A nanobody against a clostridial aspartate kinase

The target was an aspartate kinase from Clostridia, an enzyme that phosphorylates aspartate. The sequence used may represent only one domain of it.

Target sequence: MSKFNPVIKTCEDVTLIKLMNVPSDMVFIGEVFGKIAELSVDVNMISLSEKSNRSVLAFTVKDDDFIKTVEYTSKLKDGSVKPIVSSGNCIISIVDVAMENAPGVAARVFKTLAEANVQIMLITTSESQISVLVTRADFDDAVDSLSRQFV

The binder was a nanobody of 125 residues, with this starting sequence: QVQLVESGGGSVQAGGSLRLSCAASGSTSSIKGIGWFRQAPGKEREGVAALIPRYGVLYYANSVKGRFTVSLDNAKNTVYLQMNSLKPEDTALYYCAASLRLSPRVLDEGRMDYWGQGTQVTVSA

Here is the predicted structure of the unmutated complex.
């Protein structure tokens, strides 16, 4: 039986792009990421929050892909779609294939980071991975506290 | 050459609002990024909010998200910082700064080519 024994992976120099007031239309969302893929931009984290007929679409790119990404997104003509950007951030991922059999891991991540006064900018999760986006300023504290909790 | 002049600083009670202005003059078409930094006593200067005019891209430090808004009036070459729900921790000397280089790190102090003189913001409990 596999025990939960995660590894912590990190990725630095990450830009968060938030597109505010995006149409709640999956054809539009698909076109956005289709164009980003055509630009050879690697997207690591995606979050979509719906509010009635408007959404907030948030995603991460590497800092080096920032300019070509915003050149595209700045041309989106859906009225009040306005990008908000945060650069120089870090992704911390807790990775273990046994995670699907270990309930409560996300709760431990939230509690650990809250106790360390680390703000989570974005969080994504899968069956084998939890990833959080944090500022560079919070990065060392976040890695240290998560390592102490999980490694 | 670019010149930046800040105004709108002052004293306000916690929970209050202030609006800072930064008037840009000179070779303003060369500006690729422009925004606001602050320095509290005994602390390093930090980026607060900025924008890239060409793309309409906005930047905010985590500590001010939801409370501060940066905007640009192109006709007046003036950048504004609307500061709402002010806290004593927001007390600082606020600087306007401009970069001639396009970069994803527009809130990085080292990327700025021109600085204003600063305007004081004091938030009392």
């Amino acid at each position: 039986m596999s025990k939960f024994n995660p590894v912590i992976k990190t990725c630095e120099d990450v830009t968060l792009i938030k597109l505010m007031n995006v149409p709640s239309d999956m054809v539009f969302i698909g076109e956005v990421f289709g164009k980003i893929a055509e630009l050879s931009v690697d997207v690591n984290m995606i979050s979509l929050s719906e509010k009635s007929n408007r959404s907030v679409l948030a995603f991460t790119v590497k800092d080096d892909d920032f300019i070509k990404t915003v050149e595209y997104t700045s041309k989106l003509k859906d009225g009040s779609v306005k990008p908000i950007v945060s650069s120089g951030n870090c992704i911390i991922s807790i990775v273990d294939v046994a995670m699907e059999n270990a309930p409560g891991v996300a709760a431990r991540v939230f509690k650990t980071l809250a106790e360390a006064n680390v703000q989570i900018m974005l969080i994504t999760t899968s069956e084998s991975q939890i990833s959080v986006l944090v500022t560079r300023a919070d990065f060392d504290d976040a890695v240290d506290s998560l390592s102490r909790q999980f490694v | 050459q670019v010149q930046l002049v800040e105004s709108g600083g002052g004293s306000v009670q916690a929970g209050g609002s202030l609006r800072l202005s930064c008037a840009a003059s000179g070779s303003t078409s060369s500006i690729k990024g422009i925004g606001w930094f602050r320095q509290a006593p005994g602390k390093e200067r930090e980026g607060v909010a900025a924008l890239i005019p060409r793309y309409g891209v906005l930047y905010y430090a985590n500590s001010v998200k939801g409370r501060f808004t940066v905007s640009l009036d192109n006709a007046k070459n003036t950048v504004y910082l609307q500061m709402n729900s002010l806290k004593p921790e927001d007390t600082a000397l606020y600087y306007c700064a401009a970069s001639l280089r396009l970069s994803p790190r527009v809130l990085d102090e080292g990327r700025m080519d021109y600085w204003g003189q600063g305007t004081q913001v004091t938030v009392s409990a």

Residues are numbered sequentially along each chain, not by an antibody scheme. All structures and binding effects here were model predictions, and experiments might show something different.

The site spanned a target helix, bearing Phe66, Ile67, Val70, Glu71 and Ser74, and the neighbouring stretch from Pro83 to Ser87. The binder's CDR2 laid Ile52, Tyr55, Val57 and Tyr59 on this surface, while its Leu58 made backbone hydrogen bonds with target Pro83 and Val85. From CDR3, Leu102 and Pro104 rested on the helix, and Arg105 reached target Asp13 and Asp63. Each candidate was made from the best design so far, the incumbent, and compared with it.

The first candidate tried R54E, and predicted binding rose. Position 54 lay in the binder's CDR2, but neither arginine nor glutamate held a lasting contact with the target. The charge reversal may have acted through longer-range electrostatics or the shape of the loop; the contacts offered no explanation. The edit was carried forward.

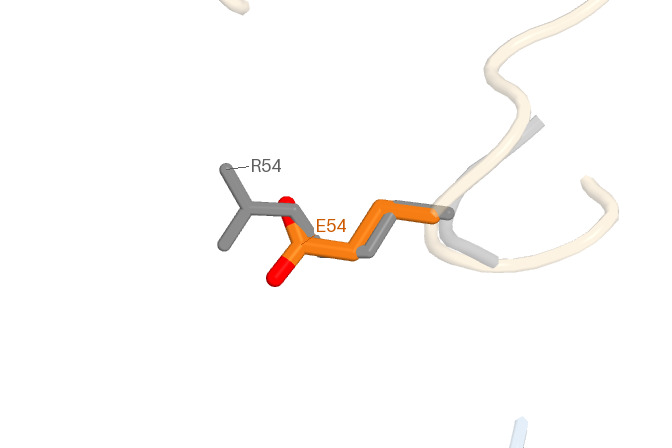
The R54E edit, with no target residue near enough to draw; in the close-ups the old side chain is gray, the new one orange and target residues blue. Only one of the repeated predictions is pictured each time, with dashes for its possible hydrogen bonds; some don't hold up in repeat predictions, and the text doesn't count them.

The variant combining Y55H, G56L and Y59L was predicted to bind far worse. In the incumbent's CDR2, Tyr55 lay across target Val70, Glu71 and Ser74, Gly56 grazed Lys82 and Pro83, and Tyr59 rested on Val85. The candidate could not be placed reliably on the target. Shrinking two aromatic side chains while adding bulk at a glycine could have spoiled the loop's fit, but no single edit could be blamed.

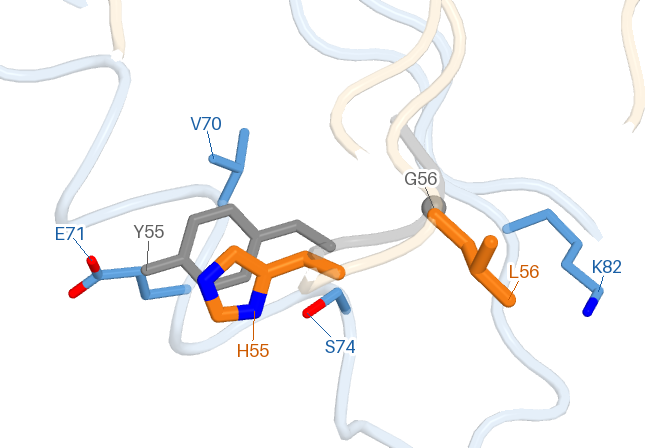
Y55H and G56L with target Val70, Glu71, Ser74 and Lys82.

For R105K, the computed verdict was strongly unfavorable. The binder's Arg105 had formed salt bridges with target Asp13 and Asp63. Lysine kept the positive charge but made neither bridge, and sat near the target's positive Arg136. Arginine's longer reach and broad guanidinium group probably let it span the aspartates in a way that a single amino group could not.

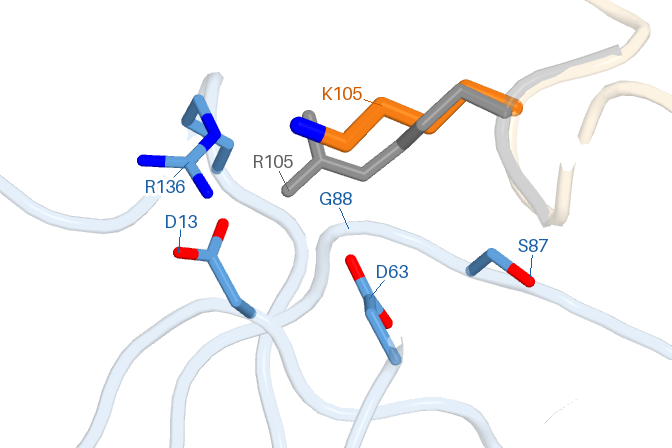
R105K with target Asp13, Asp63, Ser87, Gly88 and Arg136.

With S103K, the modelled result was a large loss relative to the incumbent. Ser103 in CDR3 had only brushed target Phe66, and the lysine variant had no dependable pose. A long, charged side chain may have disturbed the loop between the binder's Leu102 and Pro104, both of which touched the helix, though the serine's slight contact did little to explain the loss.

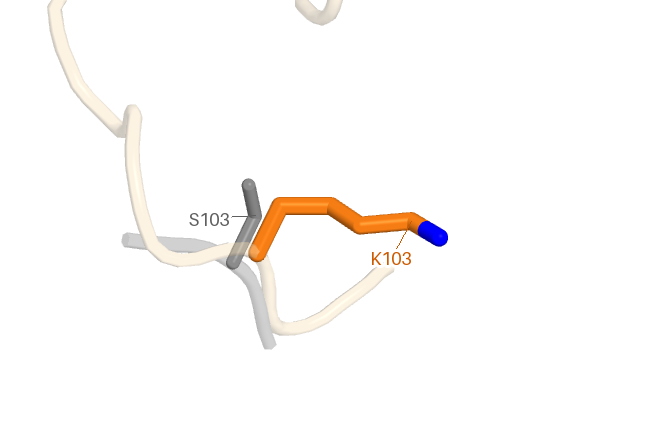
S103K, with no target residue near enough to draw.

The next candidate tried G56N, D108E and R111A together, and binding rose in the prediction. Where the binder's Gly56 had skimmed target Lys82 and Pro83, Asn56 hydrogen-bonded to the backbone of Gly79 and leaned on Lys82. A short amide is well suited to meeting an exposed loop backbone. Positions 108 and 111 in CDR3 made no persistent contact before or after. The new hydrogen bond was the visible change, but this candidate could not show which edit mattered. All three entered the incumbent.

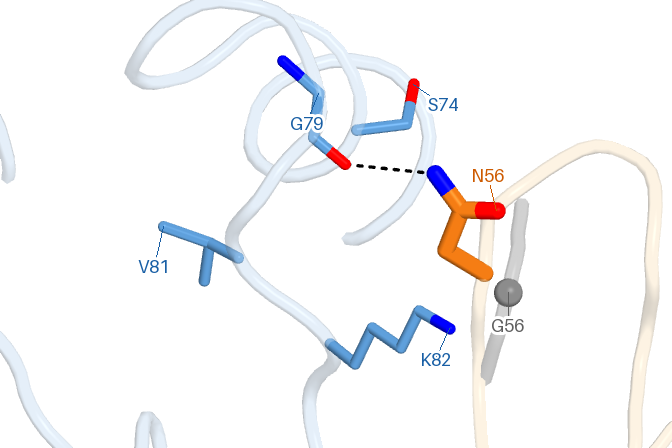
G56N with target Ser74, Gly79, Val81 and Lys82.

The R105E variant was expected to bind worse. The binder lost its salt bridges to target Asp13 and Asp63 and placed a negative charge near Asp63. It also shed the close approach of like charges at target Arg136, and its Tyr59 gained contact with Phe66, but these evidently did not compensate. The contacts did not explain why reversing the charge cost less than lysine had against the earlier incumbent.

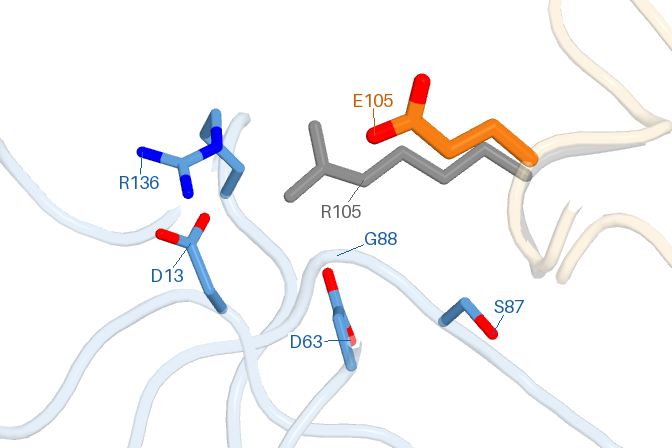
R105E with target Asp13, Asp63, Ser87, Gly88 and Arg136.

For I52L, N56Q and P104I together, the predicted verdict was unfavorable. The binder's Leu52 still met target Phe66. Gln56, one methylene longer than asparagine, lost the hydrogen bond to Gly79 and only grazed the target there. Ile104 kept proline's contacts with Asp63 and Phe66 and touched Ser87, but the backbone hydrogen bond to that serine was gone. Proline may have held CDR3 in a useful shape, although the cost could not be divided among the edits.

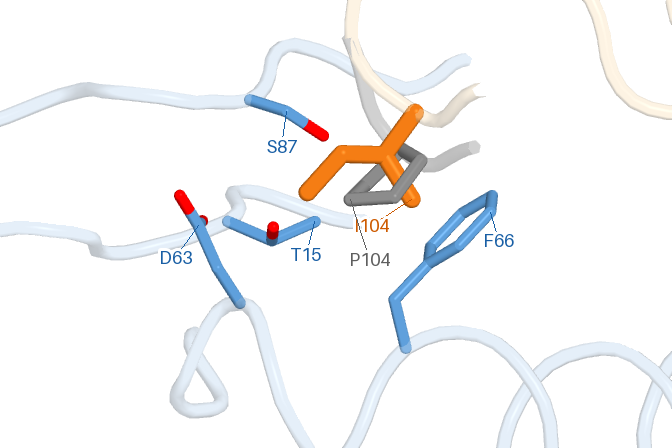
P104I with target Thr15, Asp63, Phe66 and Ser87.

The computed result for Y59R was a large loss. The binder's Tyr59 had covered target Val85, right beside the backbone pairing made by Leu58. With arginine there, no trustworthy pose emerged. A flexible, charged side chain was presumably a poor substitute for a ring on this nonpolar patch.

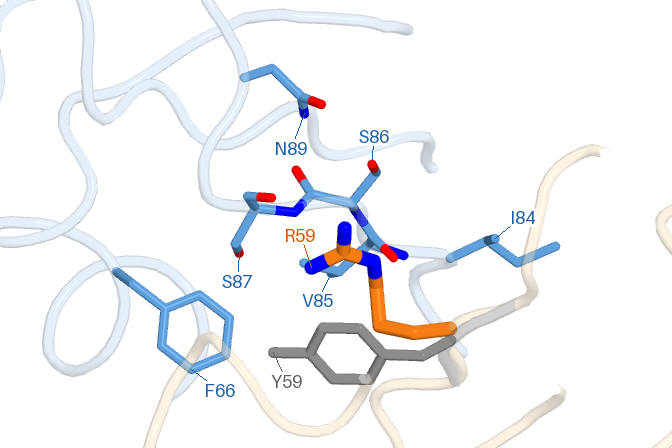
Y59R, laid onto the earlier design's pose, with target Phe66, Ile84, Val85, Ser86, Ser87 and Asn89.

When V106M was tried, modelled binding rose. Neither valine nor methionine at this CDR3 position stayed in contact with the target, so the contacts left the gain unexplained. Methionine may have settled the loop next to the binder's Arg105. This candidate became the incumbent.

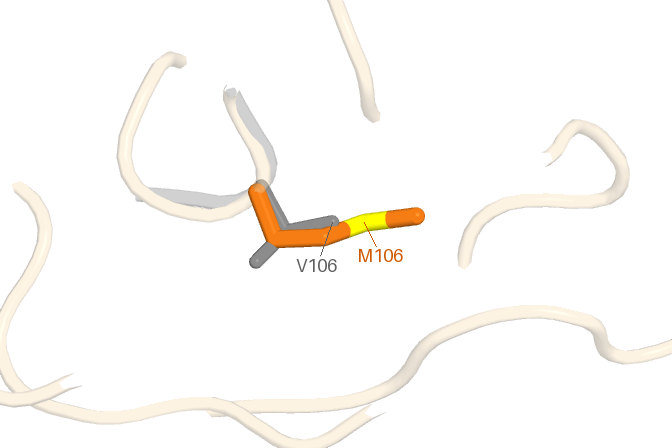
V106M, with no target residue near enough to draw.

The Y55F variant was predicted to bind about as well as the incumbent. The binder's Phe55 covered target Val70, Glu71 and Ser74 just as tyrosine had, suggesting that the ring did the work and the hydroxyl added little. The incumbent kept its tyrosine.

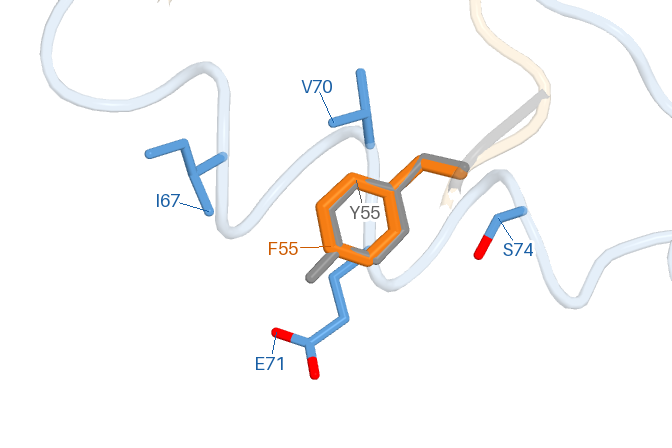
Y55F with target Ile67, Val70, Glu71 and Ser74.

For N56G, the computed verdict was neutral. Returning the binder to glycine removed the hydrogen bond to target Gly79 and left only glancing contact with Lys82 and Pro83. That bond therefore seemed worth little on balance, perhaps because an exposed amide can bond to water just as well. The earlier gain may have owed more to D108E or R111A, neither of which was tested alone. Asn56 stayed in the incumbent.

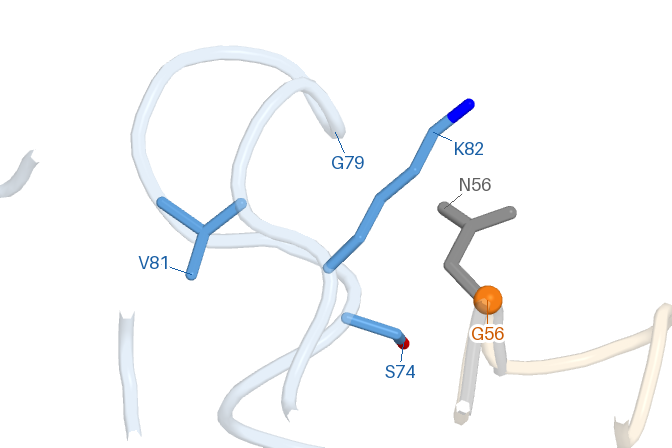
N56G with target Ser74, Gly79, Val81 and Lys82.

Combining Y55M, L102I and R105K gave a large predicted loss. The binder's Met55 reached target Val70 and Glu71 but not Ser74, while Ile102 preserved the contact with Ile67. Lys105 bridged to Asp13 this time but missed Asp63. Lysine had already been costly on its own, which made it a likely contributor, though the lost ring could also have mattered.

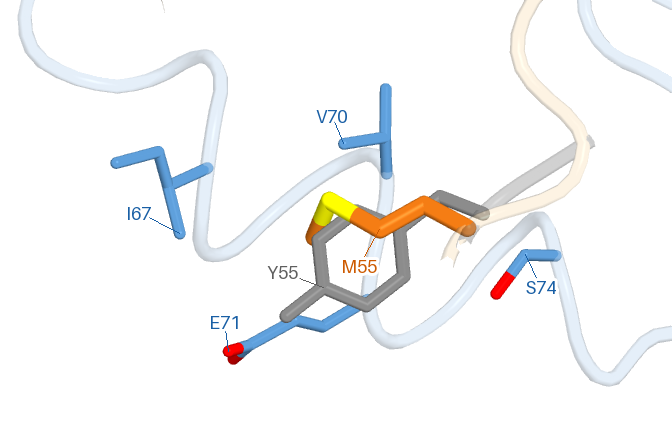
Y55M with target Ile67, Val70, Glu71 and Ser74.

Another candidate tried Y55L, N56S and S103A, and computed binding dropped sharply. The binder's Leu55 retained only target Glu71, Ser56 merely brushed Pro83, and Ala103 lightly touched Phe66 and Ile67. Elsewhere in the binder, Leu102 came away from Ile67, while Arg105 gained contact with Ser87 and Gly88. The pattern suggested a shifted pose with a weaker hold on the helix, without identifying the edit responsible.

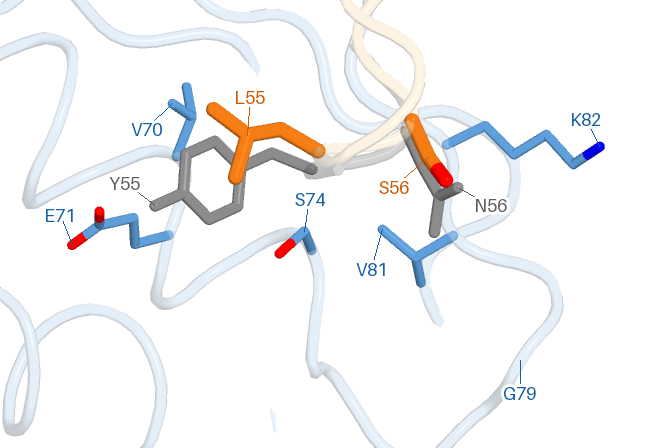
Y55L and N56S with target Val70, Glu71, Ser74, Gly79, Val81 and Lys82.

The V57Y variant was expected to bind far worse. In the incumbent, Val57 of CDR2 nestled among target Phe66, Val70 and Val85, between helix and strand. Tyrosine kept Val70 and Val85, reached Pro83 and hydrogen-bonded to Thr73, but lost Phe66. The binder's Pro104 picked up target Thr15, while its Asn56 lost both Gly79 and Lys82. The ring was probably too large for the recess and displaced the loop, at a cost that the new contacts did not repay.

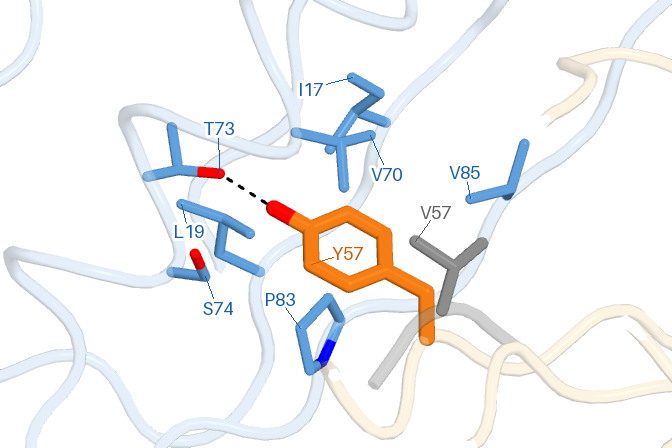
V57Y with target Ile17, Leu19, Val70, Thr73, Ser74, Pro83 and Val85.

For Y55L alone, the modelled verdict was unfavorable. Leucine still touched target Val70 and Glu71, and a backbone hydrogen bond replaced the packing on Ser74. The binder's Asn56 also gained a bond to the backbone of target Val81, and its Leu58 met Lys82. Despite these additions, a branched aliphatic group apparently covered the helix less well than a flat ring. The loss was smaller than when N56S and S103A accompanied it, so that pair probably carried a cost of its own.

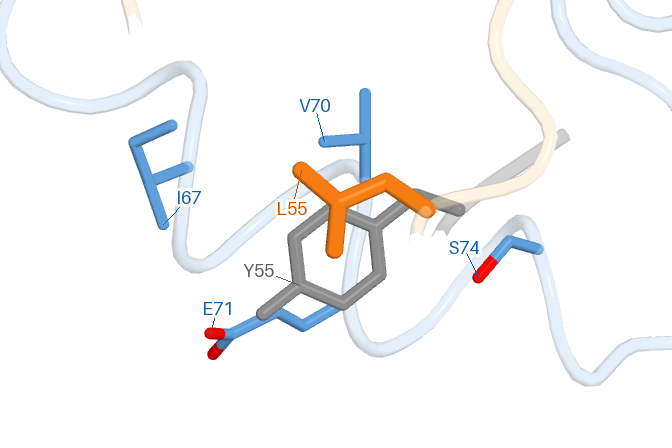
Y55L with target Ile67, Val70, Glu71 and Ser74.

The predicted result for V57M was a large loss against the incumbent. Like tyrosine at this binder position, methionine touched target Val70, Pro83 and Val85 but gave up Phe66. Since a flexible nonpolar chain also fared badly, the recess seemed to call for valine's compact shape as well as its hydrophobicity.

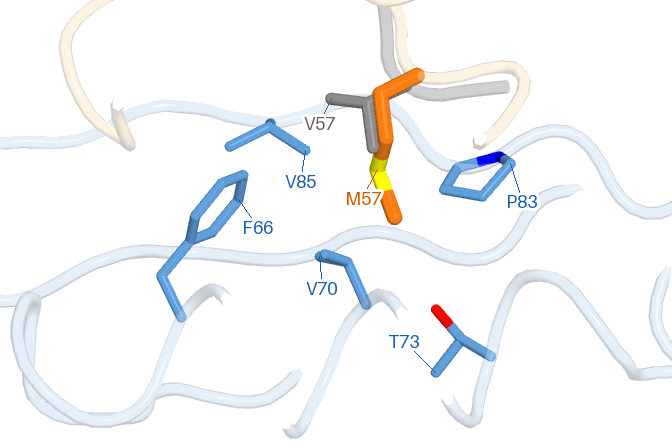
V57M with target Phe66, Val70, Thr73, Pro83 and Val85.

When R105P was tried, predicted binding fell steeply, and the pose became uncertain. Proline could offer no charge to target Asp13 and Asp63, and directly after the binder's Pro104 it would also have constrained the CDR3 backbone. Either effect could have contributed.

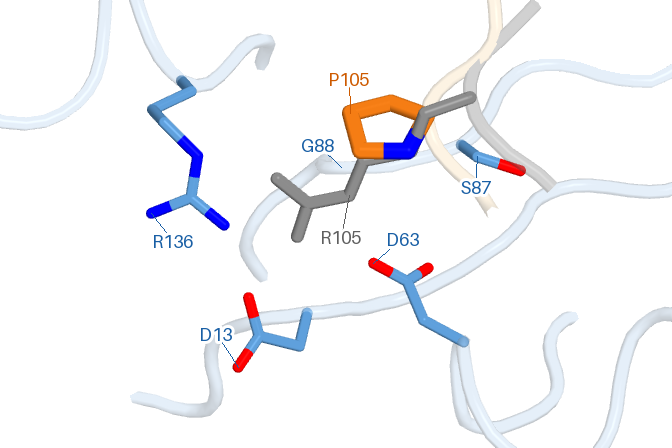
R105P with target Asp13, Asp63, Ser87, Gly88 and Arg136.

The Y55T variant was computed to bind far worse. The binder's Thr55 still touched target Val70, Glu71 and Ser74, and its Val57 gained Pro83, so the list of partners did not account for the loss. A small polar side chain probably buried much less of the helix than a ring did, even while meeting the same residues.

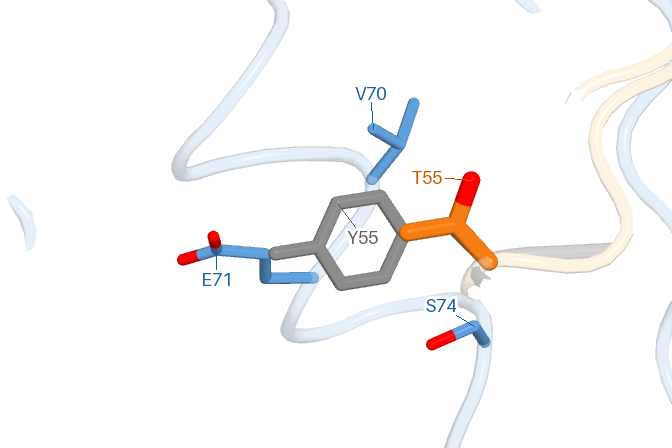
Y55T with target Val70, Glu71 and Ser74.

The best design overall was the incumbent established by V106M, carrying R54E, G56N, V106M, D108E and R111A. It was predicted to bind far better than the starting nanobody, with a confidently modelled interface. Of its edited positions, only 56 held steady contact with the target.

Final sequence: QVQLVESGGGSVQAGGSLRLSCAASGSTSSIKGIGWFRQAPGKEREGVAALIPEYNVLYYANSVKGRFTVSLDNAKNTVYLQMNSLKPEDTALYYCAASLRLSPRMLEEGAMDYWGQGTQVTVSA

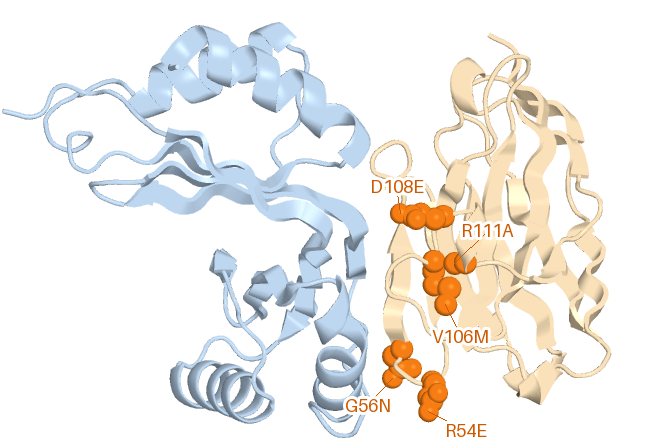
The whole final complex, with the target pale blue, the binder pale orange and the side chains that differ from the start as orange spheres.

For this target, the predictions favored an aromatic ring, tyrosine or phenylalanine, at binder position 55 to cover the helix, and a compact valine at 57 between helix and strand. They favored tyrosine at 59 over target Val85, and arginine at 105 to bridge target Asp13 and Asp63 despite the nearby Arg136. The best design also retained the backbone pairing of Leu58 and the helix contacts of Ile52, Leu102 and Pro104, none of which was edited alone. Position 56 accepted asparagine or glycine about equally.

The changes to avoid, by these predictions, were a nonaromatic residue at binder position 55, extra bulk at 57, arginine at 59, lysine at 103, and any of the tested replacements for Arg105, even lysine. New hydrogen bonds did not make up for an apparently poorer fit. The predictions favored preserving this contact core and seeking gains around it, as with glutamate at 54 and methionine at 106.